The target was a bacterial response regulator.

Target sequence: MPGAFRILLIEDEPVIRELVRSMLSDDQVTVETAATGTEGLKLARTQSWDLILLDVVLPQLDGISICRLLKADASTKAIPLHMLTAKARKADVDVALKAGADGYIHKPFRGSELMELVQRLRAAPRP

Starting nanobody, numbered sequentially along the chain: DVQLVESGGGLVQPGGSLRLSCAASESDLRFYSMAWYRQGPGEQRELVAVIFVNGETDYADSVKGRFTISRDNAKNMVYLLMSNLRPEDTAVYYCNRIFGEPWGQGTQVTVSS

Predicted complex (target, then binder):
Amino acid sequence: MPGAFRILLIEDEPVIRELVRSMLSDDQVTVETAATGTEGLKLARTQSWDLILLDVVLPQLDGISICRLLKADASTKAIPLHMLTAKARKADVDVALKAGADGYIHKPFRGSELMELVQRLRAAPRP
Amino acid sequence: DVQLVESGGGLVQPGGSLRLSCAASESDLRFYSMAWYRQGPGEQRELVAVIFVNGETDYADSVKGRFTISRDNAKNMVYLLMSNLRPEDTAVYYCNRIFGEPWGQGTQVTVSS
Repeated sequence: MPGAFRILLIEDEPVIRELVRSMLSDDQVTVETAATGTEGLKLARTQSWDLILLDVVLPQLDGISICRLLKADASTKAIPLHMLTAKARKADVDVALKAGADGYIHKPFRGSELMELVQRLRAAPRP
Repeated sequence: DVQLVESGGGLVQPGGSLRLSCAASESDLRFYSMAWYRQGPGEQRELVAVIFVNGETDYADSVKGRFTISRDNAKNMVYLLMSNLRPEDTAVYYCNRIFGEPWGQGTQVTVSS
């Protein structure tokens, strides 16, 4: 579908995966999910995405490492990537931002917060 | 959940060295970016060093050149080698995953003349 906005959510908690899917999915936005870091990294590299939502704490490969890998790779570094965190410890947020994250979002999410991010990214030109 | 046990702290003179150890009983640490933090008297816990899954490291400016973080994946251990210790390095030291919970008890390092 031309114009579909594709979101990859990398999140190990099934309740959060379903919540984000219900908040964001519609005729023009799809949310695909990965439950582990290794699955998420594979999907991020093998398909095209308009936004990656990435939990920091994941089984098999943590979100900081995924962020560093994706931002070091020319084929994926341009994908907007926002970290999801239950706590905003400043030193840890600084590590995530130095890894190249484009932002972070606190859990629990307000639906308006996620929708505003998606709307902003859809309005912006892509290369 | 990861249960982490820090050890290796003690009383040392300025200029001395210590090696701290971090062990996990329930998780394979090689899959996580691991960090050492410290909390001095009346202070907030601060990040000291991080080691990423690929082995790259980063350090707080106050310890760069004096501290070395490392890991031994075969033993499921993370270490902090502290050299040229100063009185301002006195703190309880904790290891954890970035954004990780819960915290262990930590290990006390005291540097005094």

All structures and binding outcomes described here came from prediction, and none was measured.

## Mutant 1: across the three CDRs

Changing the nanobody's Ser33 to His, Phe52 to Glu, Val53 to Ser and Gly100 to Asp lowered predicted affinity. Neither the starting design nor this mutant could be placed reliably on the target, so contacts offered no explanation. The starting sequence remained the working design.

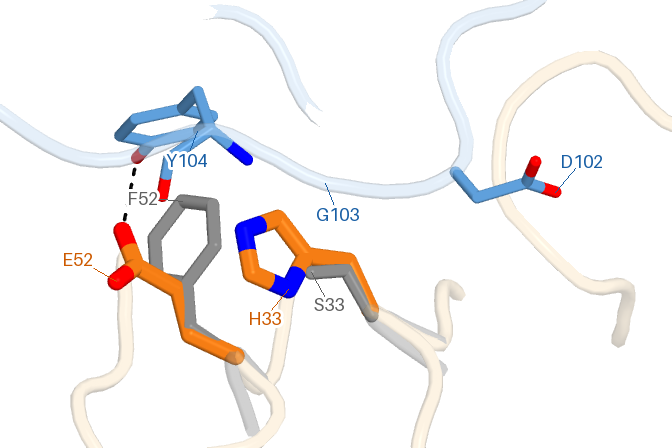
Ser33 to His and Phe52 to Glu near target Asp102, Gly103 and Tyr104, with the old binder overlaid on the new pose (old side chains gray, new ones orange, target residues blue). In every panel, a dashed line is a polar contact in that particular model; the text follows the consensus of the predictions, so the two can differ.

## Mutant 2: positions 31, 52, 56 and 98

With Phe31 to Gly, Phe52 to Tyr, Glu56 to Ile and Ile98 to Val, the nanobody outperformed the working design in silico and replaced it. A defined binding mode appeared. In CDR2, Tyr52 lay against the target's helical residues Ile64, Ser65, Arg68 and Ala99, while Ile56 met Arg68. Val98 in CDR3 covered target Ile64 and Val95, and Gly31 in CDR1 grazed the target loop at Gln60 and Asp62.

Aromatic and aliphatic groups suited this partly nonpolar surface, although no single mutation could be credited.

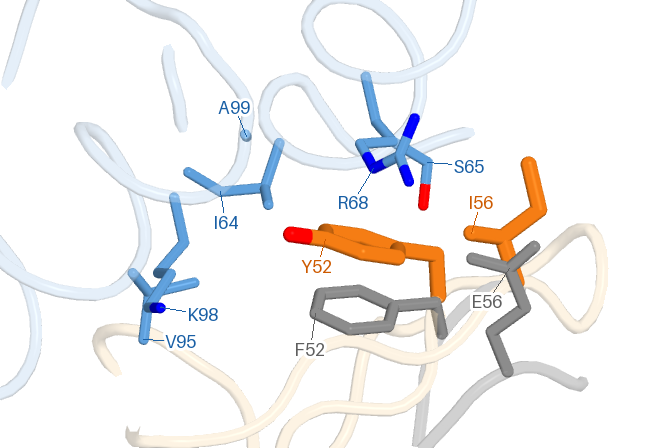
Phe52 to Tyr and Glu56 to Ile beside target Ile64, Ser65, Arg68, Val95, Lys98 and Ala99.

## Mutant 3: position 33

Ser33 to Gly, in CDR1, was predicted to impair binding. Serine had hydrogen-bonded to target Asp62 and Ser65, with a further bond from its backbone to Asp62. Glycine kept only the backbone bond, and the binder's Phe99 lost contact with target Ile64. New contacts elsewhere evidently did not compensate for removing the side chain, and Ser33 stayed.

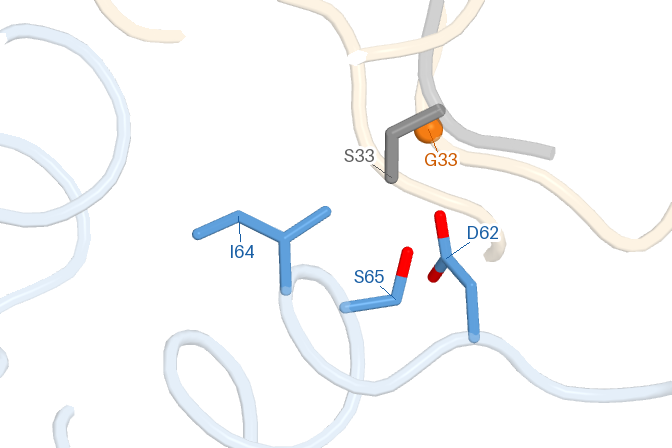
Ser33 to Gly beside target Asp62, Ile64 and Ser65.

## Mutant 4: position 54

Predicted affinity rose with Asn54 to Phe, and the mutation was carried forward. The CDR2 asparagine had rested on target Leu69, whereas phenylalanine reached both Leu69 and Leu61. A nonpolar ring probably covered these leucines better than a polar amide could.

The binder's Gly31 also gained a main-chain hydrogen bond with target Asp62, and Ser33 came against target Ile64. A salt bridge from binder Asp61 to target Lys98 was lost.

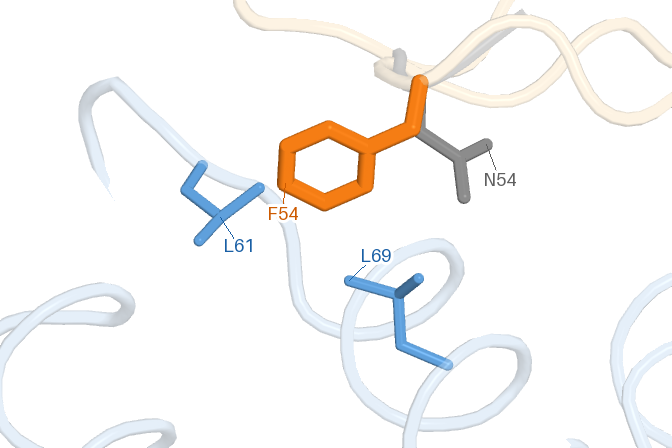
Asn54 to Phe beside target Leu61 and Leu69.

## Mutant 5: position 33

The Ser33 to Pro mutant scored about level with the working design and was not adopted. Proline gave up serine's hydrogen bonds and its contact with target Ile64, and simply leaned on target Asp62. Framework contacts shifted too, with the binder's Tyr37 trading a hydrogen bond to target Asp92 for packing on Val95.

Serine's hydrogen bonds were therefore dispensable in the model. Taken with the glycine result, this suggested that a compact side chain filling the space mattered more.

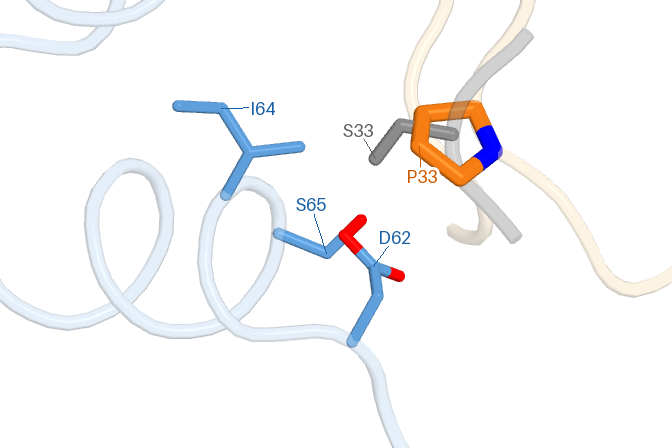
Ser33 to Pro beside target Asp62, Ile64 and Ser65.

## Mutant 6: positions 33 and 50

Pairing Ser33 to Asp with Val50 to Ala sent predicted affinity sharply down. No dependable pose remained. Aspartate would have placed a negative charge beside the target's Asp62, while alanine would have shortened a CDR2 side chain that had covered target Val95. Either could have contributed, and both were discarded.

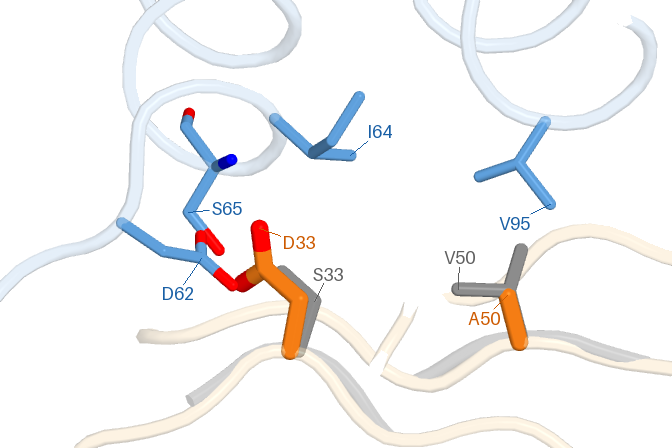
Ser33 to Asp and Val50 to Ala, overlaid on the earlier pose, with target Asp62, Ile64, Ser65 and Val95.

## Mutant 7: positions 52 and 99

Tyr52 to Gln with Phe99 to Asp scored far below the working design. The model could no longer settle on a pose. Tyr52 had spanned the target's helical surface, and Phe99 in CDR3 had nestled among target Val56, Ile64, Thr85 and Asp92. Replacing both rings with polar groups probably removed much of the buried surface, and Asp99 would also have faced a like charge on target Asp92. Both rings were retained.

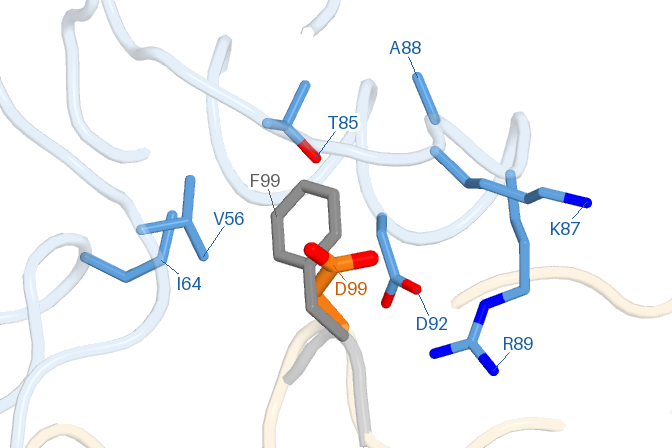
Phe99 to Asp, overlaid on the earlier pose, with target Val56, Ile64, Thr85, Lys87, Ala88, Arg89 and Asp92.

## Mutant 8: position 52

Tyr52 to Trp was expected to hurt binding severely. The indole still touched target Ile64, Arg68 and Ala99, but exchanged Ser65 for Lys98. Meanwhile, the binder's Gly31 and Ser33 lost their backbone hydrogen bonds to target Asp62. The larger ring may have displaced CDR1, so aromatic character alone seemed insufficient here. Tyrosine was kept.

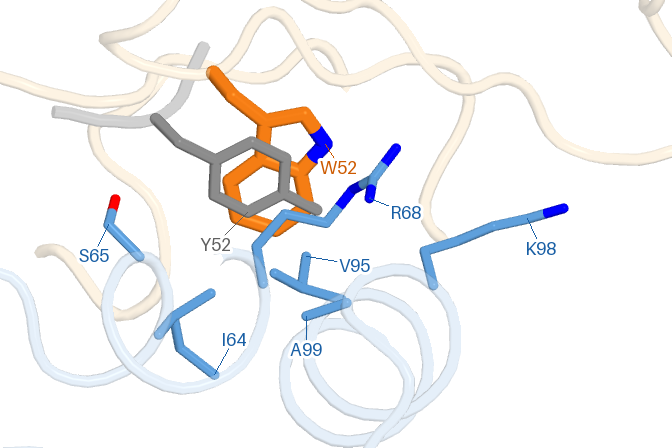
Tyr52 to Trp amid target Ile64, Ser65, Arg68, Val95, Lys98 and Ala99.

## Mutant 9: position 56

Restoring the starting residue with Ile56 to Glu left predicted affinity essentially unchanged. Isoleucine had only brushed target Arg68 in this model, and glutamate packed against it without forming a salt bridge. The position appeared permissive, which suggested that Ile56 had not been central to the gain in mutant 2. The working design kept isoleucine.

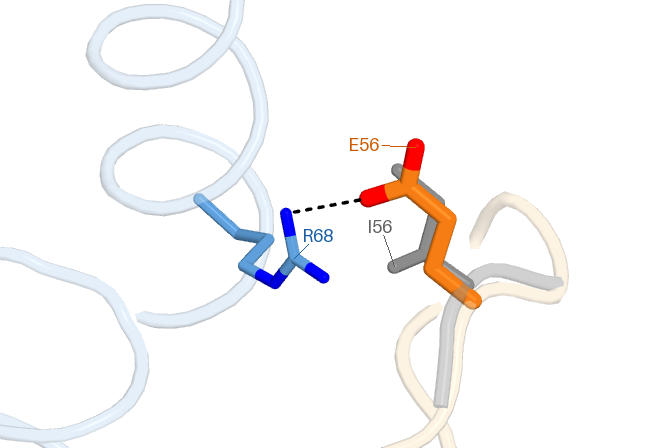
Ile56 to Glu beside target Arg68.

## Mutant 10: positions 33 and 53

The combination of Ser33 to Asp and Val53 to Ile underperformed badly in silico. It yielded no trustworthy pose and was dropped. Val53 in CDR2 had touched target Leu61 and Ser65, with its backbone bonded to Ser65, and isoleucine may have crowded that spot. Repulsion between Asp33 and target Asp62 was again plausible, but aspartate was never tested alone.

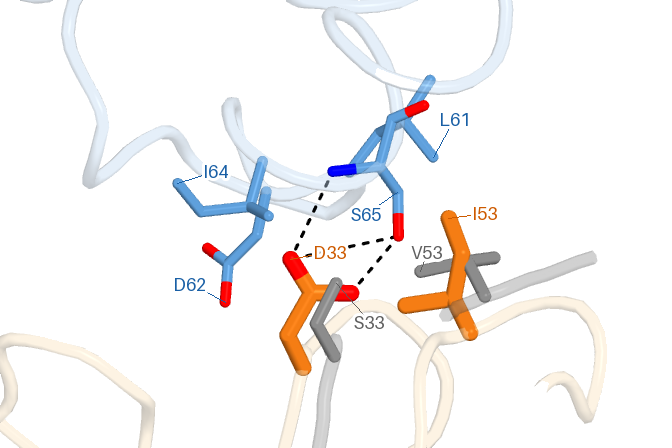
Ser33 to Asp and Val53 to Ile near target Leu61, Asp62, Ile64 and Ser65.

## Mutant 11: position 99

Predicted affinity fell with Phe99 to Leu. Leucine still met target Val56 and Asp92 and added Lys87, but it lost Ile64, Thr85 and the backbone hydrogen bond to Asp92. The binder's Tyr37 also lost its bond to that aspartate. A smaller hydrophobic group preserved a pose but apparently filled the site less well than the flat ring, so Phe99 remained.

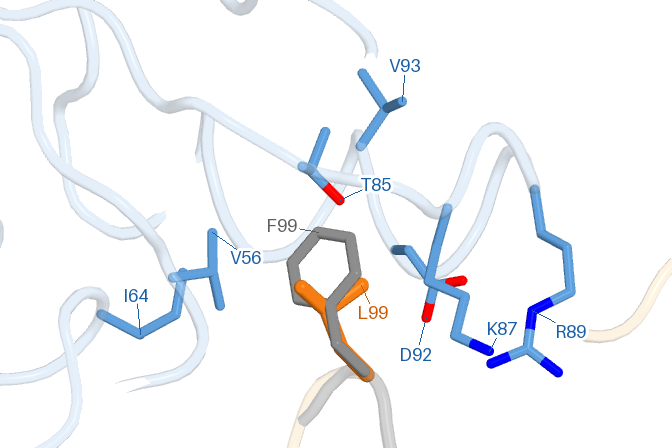
Phe99 to Leu among target Val56, Ile64, Thr85, Lys87, Arg89, Asp92 and Val93.

## Mutant 12: positions 54 and 98

Phe54 to Val together with Val98 to Tyr was predicted to impair binding greatly. The mutant had no reliable placement and was set aside. Valine may have been too short to span target Leu61 and Leu69, while tyrosine may have been too bulky for the space against target Ile64 and Val95. The two effects could not be separated.

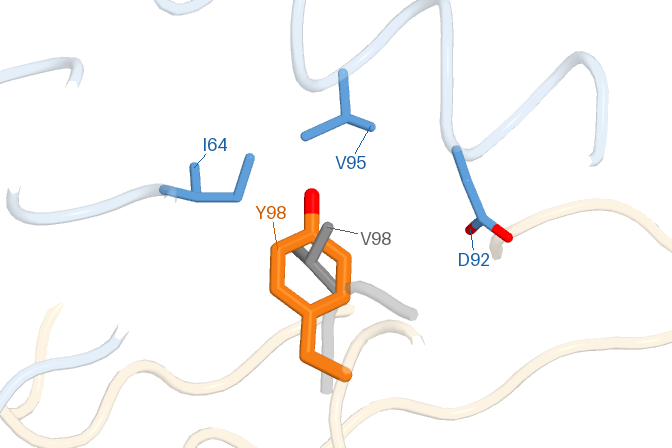
Val98 to Tyr beside target Ile64, Asp92 and Val95.

## Mutant 13: CDR2 and CDR3

The mutant carrying Val50 to Phe, Tyr52 to Gln, Phe99 to Arg and Gly100 to Trp scored well below the working design. Its binding mode was unresolved. The rings at 52 and 99 were gone, while new bulk replaced Val50, which had touched target Val95, and Gly100, whose backbone had bonded to target Arg89. Arg99 would also have brought charge into a partly hydrophobic site. Any of these could have mattered, and none was kept.

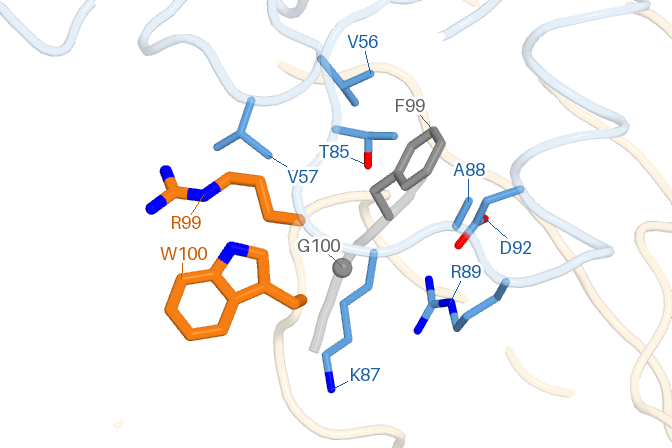
Phe99 to Arg and Gly100 to Trp, overlaid on the earlier pose, with target Val56, Val57, Thr85, Lys87, Ala88, Arg89 and Asp92.

## Mutant 14: positions 54 and 59

Phe54 to Tyr and Tyr59 to Phe, which added one hydroxyl to CDR2 and removed another, caused a steep fall in predicted affinity. Residue 54 still lay on target Leu61 and Leu69, and the backbone of residue 59 still bonded to target Lys98. The contacts thus did not explain the loss, and the working design stood.

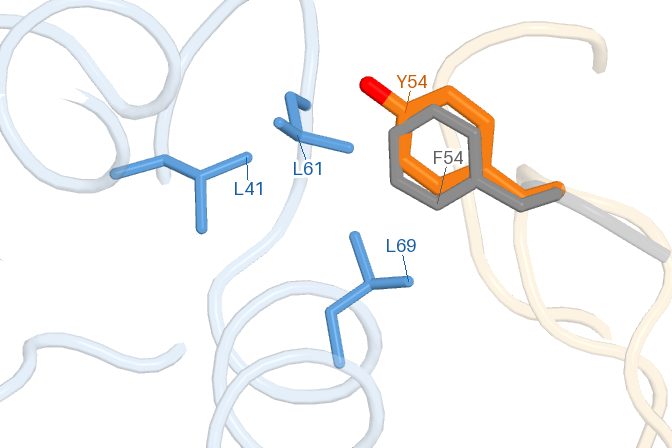
Phe54 to Tyr near target Leu41, Leu61 and Leu69.

## Mutant 15: positions 29 and 53

Leu29 to Ile with Val53 to Ala was predicted to improve binding, and this mutant became the working design. Residue 29 in CDR1 made no persistent target contact in either form. Alanine gave up valine's packing on target Leu61 and Ser65 but preserved the backbone hydrogen bond to Ser65.

Elsewhere, the binder's Val98 gained contact with target Asp92, while its Leu47 left target Asp94. A smaller residue 53 may have let the loops settle, although an internal effect of Ile29 was also possible.

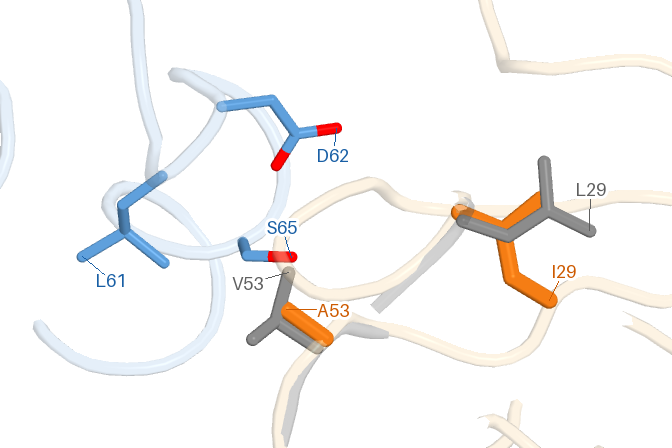
Val53 to Ala and Leu29 to Ile, with target Leu61, Asp62 and Ser65.

## Mutant 16: positions 31 and 97

Gly31 to His plus Arg97 to Asp markedly underperformed the working design in silico. Histidine packed on target Gln60 and bonded to its backbone, replacing glycine's main-chain bond with target Asp62. In CDR3, Arg97 had only skimmed target Arg89, and aspartate made no lasting contact despite its complementary charge. The binder's Val98 also lost target Asp92. Either loop may have been disturbed, and neither mutation was retained.

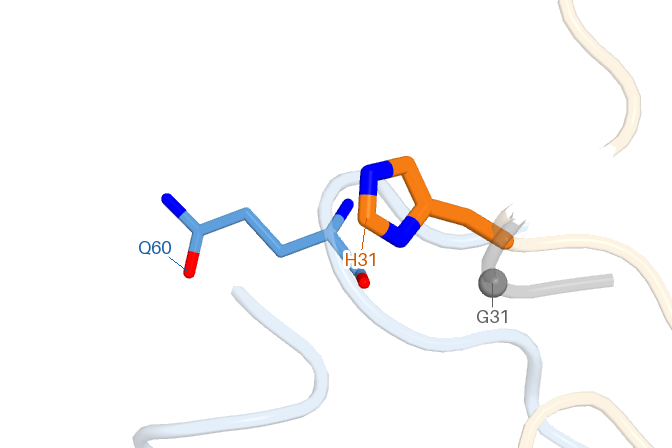
Gly31 to His beside target Gln60.

## Mutant 17: positions 56 and 100

Ile56 to Val and Gly100 to Thr scored on a par with the working design, which was kept. Valine made lighter contact with target Arg68, and threonine exchanged glycine's backbone bond to target Arg89 for a glancing touch on Lys87. Possible compensation came from a hydrogen bond between binder Tyr32 and the backbone of target Gln60, and a salt bridge between binder Asp61 and target Lys98.

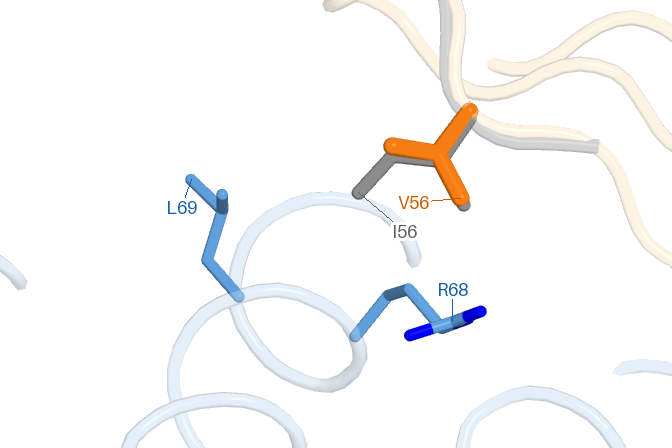
Ile56 to Val near target Arg68 and Leu69.

## Mutant 18: CDR1 and CDR2

Together, Gly31 to Arg, Ala53 to Leu, Ile56 to Val and Asp58 to Ser were expected to hurt binding substantially. No convincing pose survived, and the set was rejected. Larger side chains at 31 and 53 may have obstructed the close backbone approaches to target Asp62 and Ser65. Serine also could not reproduce Asp58's salt bridge with target Arg68. Val56, tolerated in mutant 17, seemed the least likely cause.

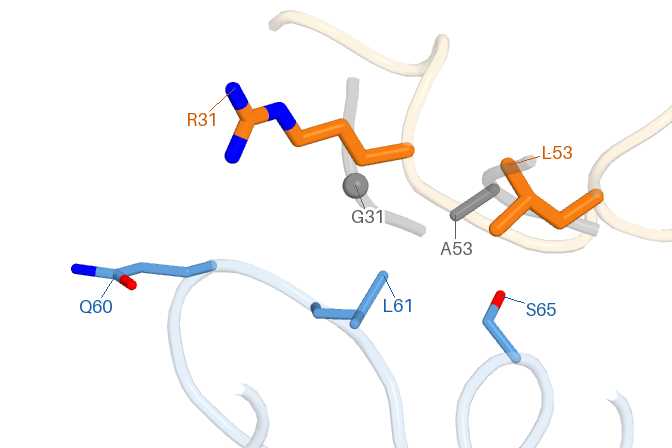
Gly31 to Arg and Ala53 to Leu near target Gln60, Leu61 and Ser65.

## Mutant 19: positions 53 and 59

Predicted affinity dropped steeply with Ala53 to His and Tyr59 to Trp, and neither was carried forward. The two positions kept their backbone bonds to target Ser65 and Lys98, respectively, and histidine added packing on target Leu61. The binder's Ile56 lost target Arg68, while its Asp61 gained a salt bridge to Lys98. These modest shifts did not account for so large a fall, though extra bulk may have strained CDR2.

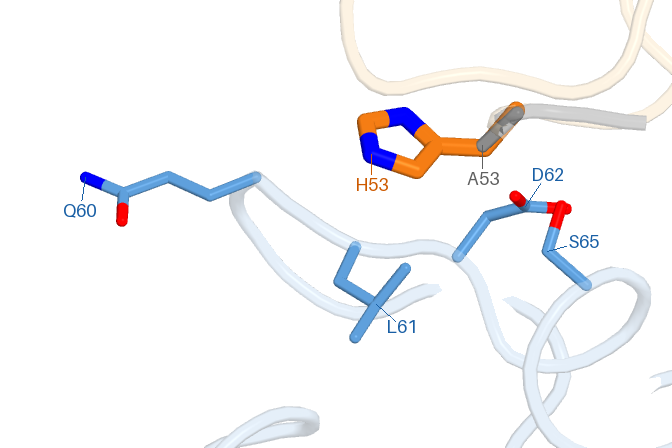
Ala53 to His near target Gln60, Leu61, Asp62 and Ser65.

## The resulting design

Mutant 15 was the best design overall, scoring far above the start with a confidently predicted interface. It carried Leu29 to Ile, Phe31 to Gly, Phe52 to Tyr, Val53 to Ala, Asn54 to Phe, Glu56 to Ile and Ile98 to Val.

Final sequence: DVQLVESGGGLVQPGGSLRLSCAASESDIRGYSMAWYRQGPGEQRELVAVIYAFGITDYADSVKGRFTISRDNAKNMVYLLMSNLRPEDTAVYYCNRVFGEPWGQGTQVTVSS

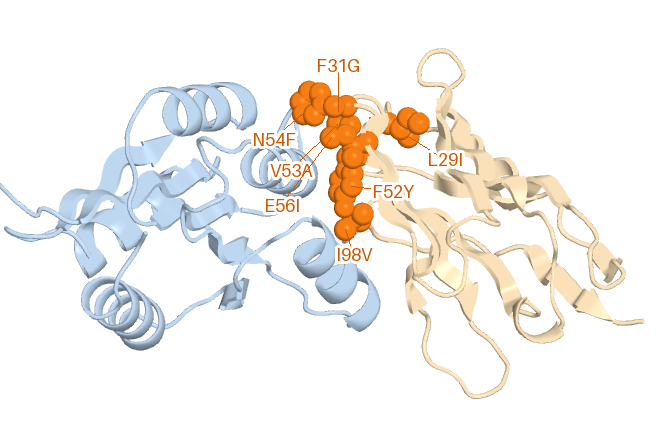
The whole final complex, with the target pale blue, the binder pale orange and side chains that differ from the start as orange spheres.

## What the predictions favored

The predictions favored three aromatic binder residues: Tyr52 across target Ile64, Ser65, Arg68 and Ala99; Phe54 over target Leu61 and Leu69; and Phe99 against target Val56, Ile64, Lys87 and Asp92. Compact hydrophobic residues, Val50, Val98 and framework Leu47, covered target Val95.

Small binder residues were preferred where the backbone approached closely, with Gly31 and Ser33 at target Asp62 and Ala53 at target Ser65. Proline was also tolerated at 33, and position 56 accepted Ile, Glu or Val. The favored pose included salt bridges from binder Asp58 to target Arg68 and from binder Glu101 to target Lys87, though neither was tested in isolation.

The clearest mutations to avoid, each predicted to weaken binding on its own, were Ser33 to Gly, Tyr52 to Trp and Phe99 to Leu. Evidence from combined mutations also argued, less directly, against aspartate at 33, glutamine at 52, charge at 99, valine or tyrosine at 54, and bulky side chains at 31, 53 and 98.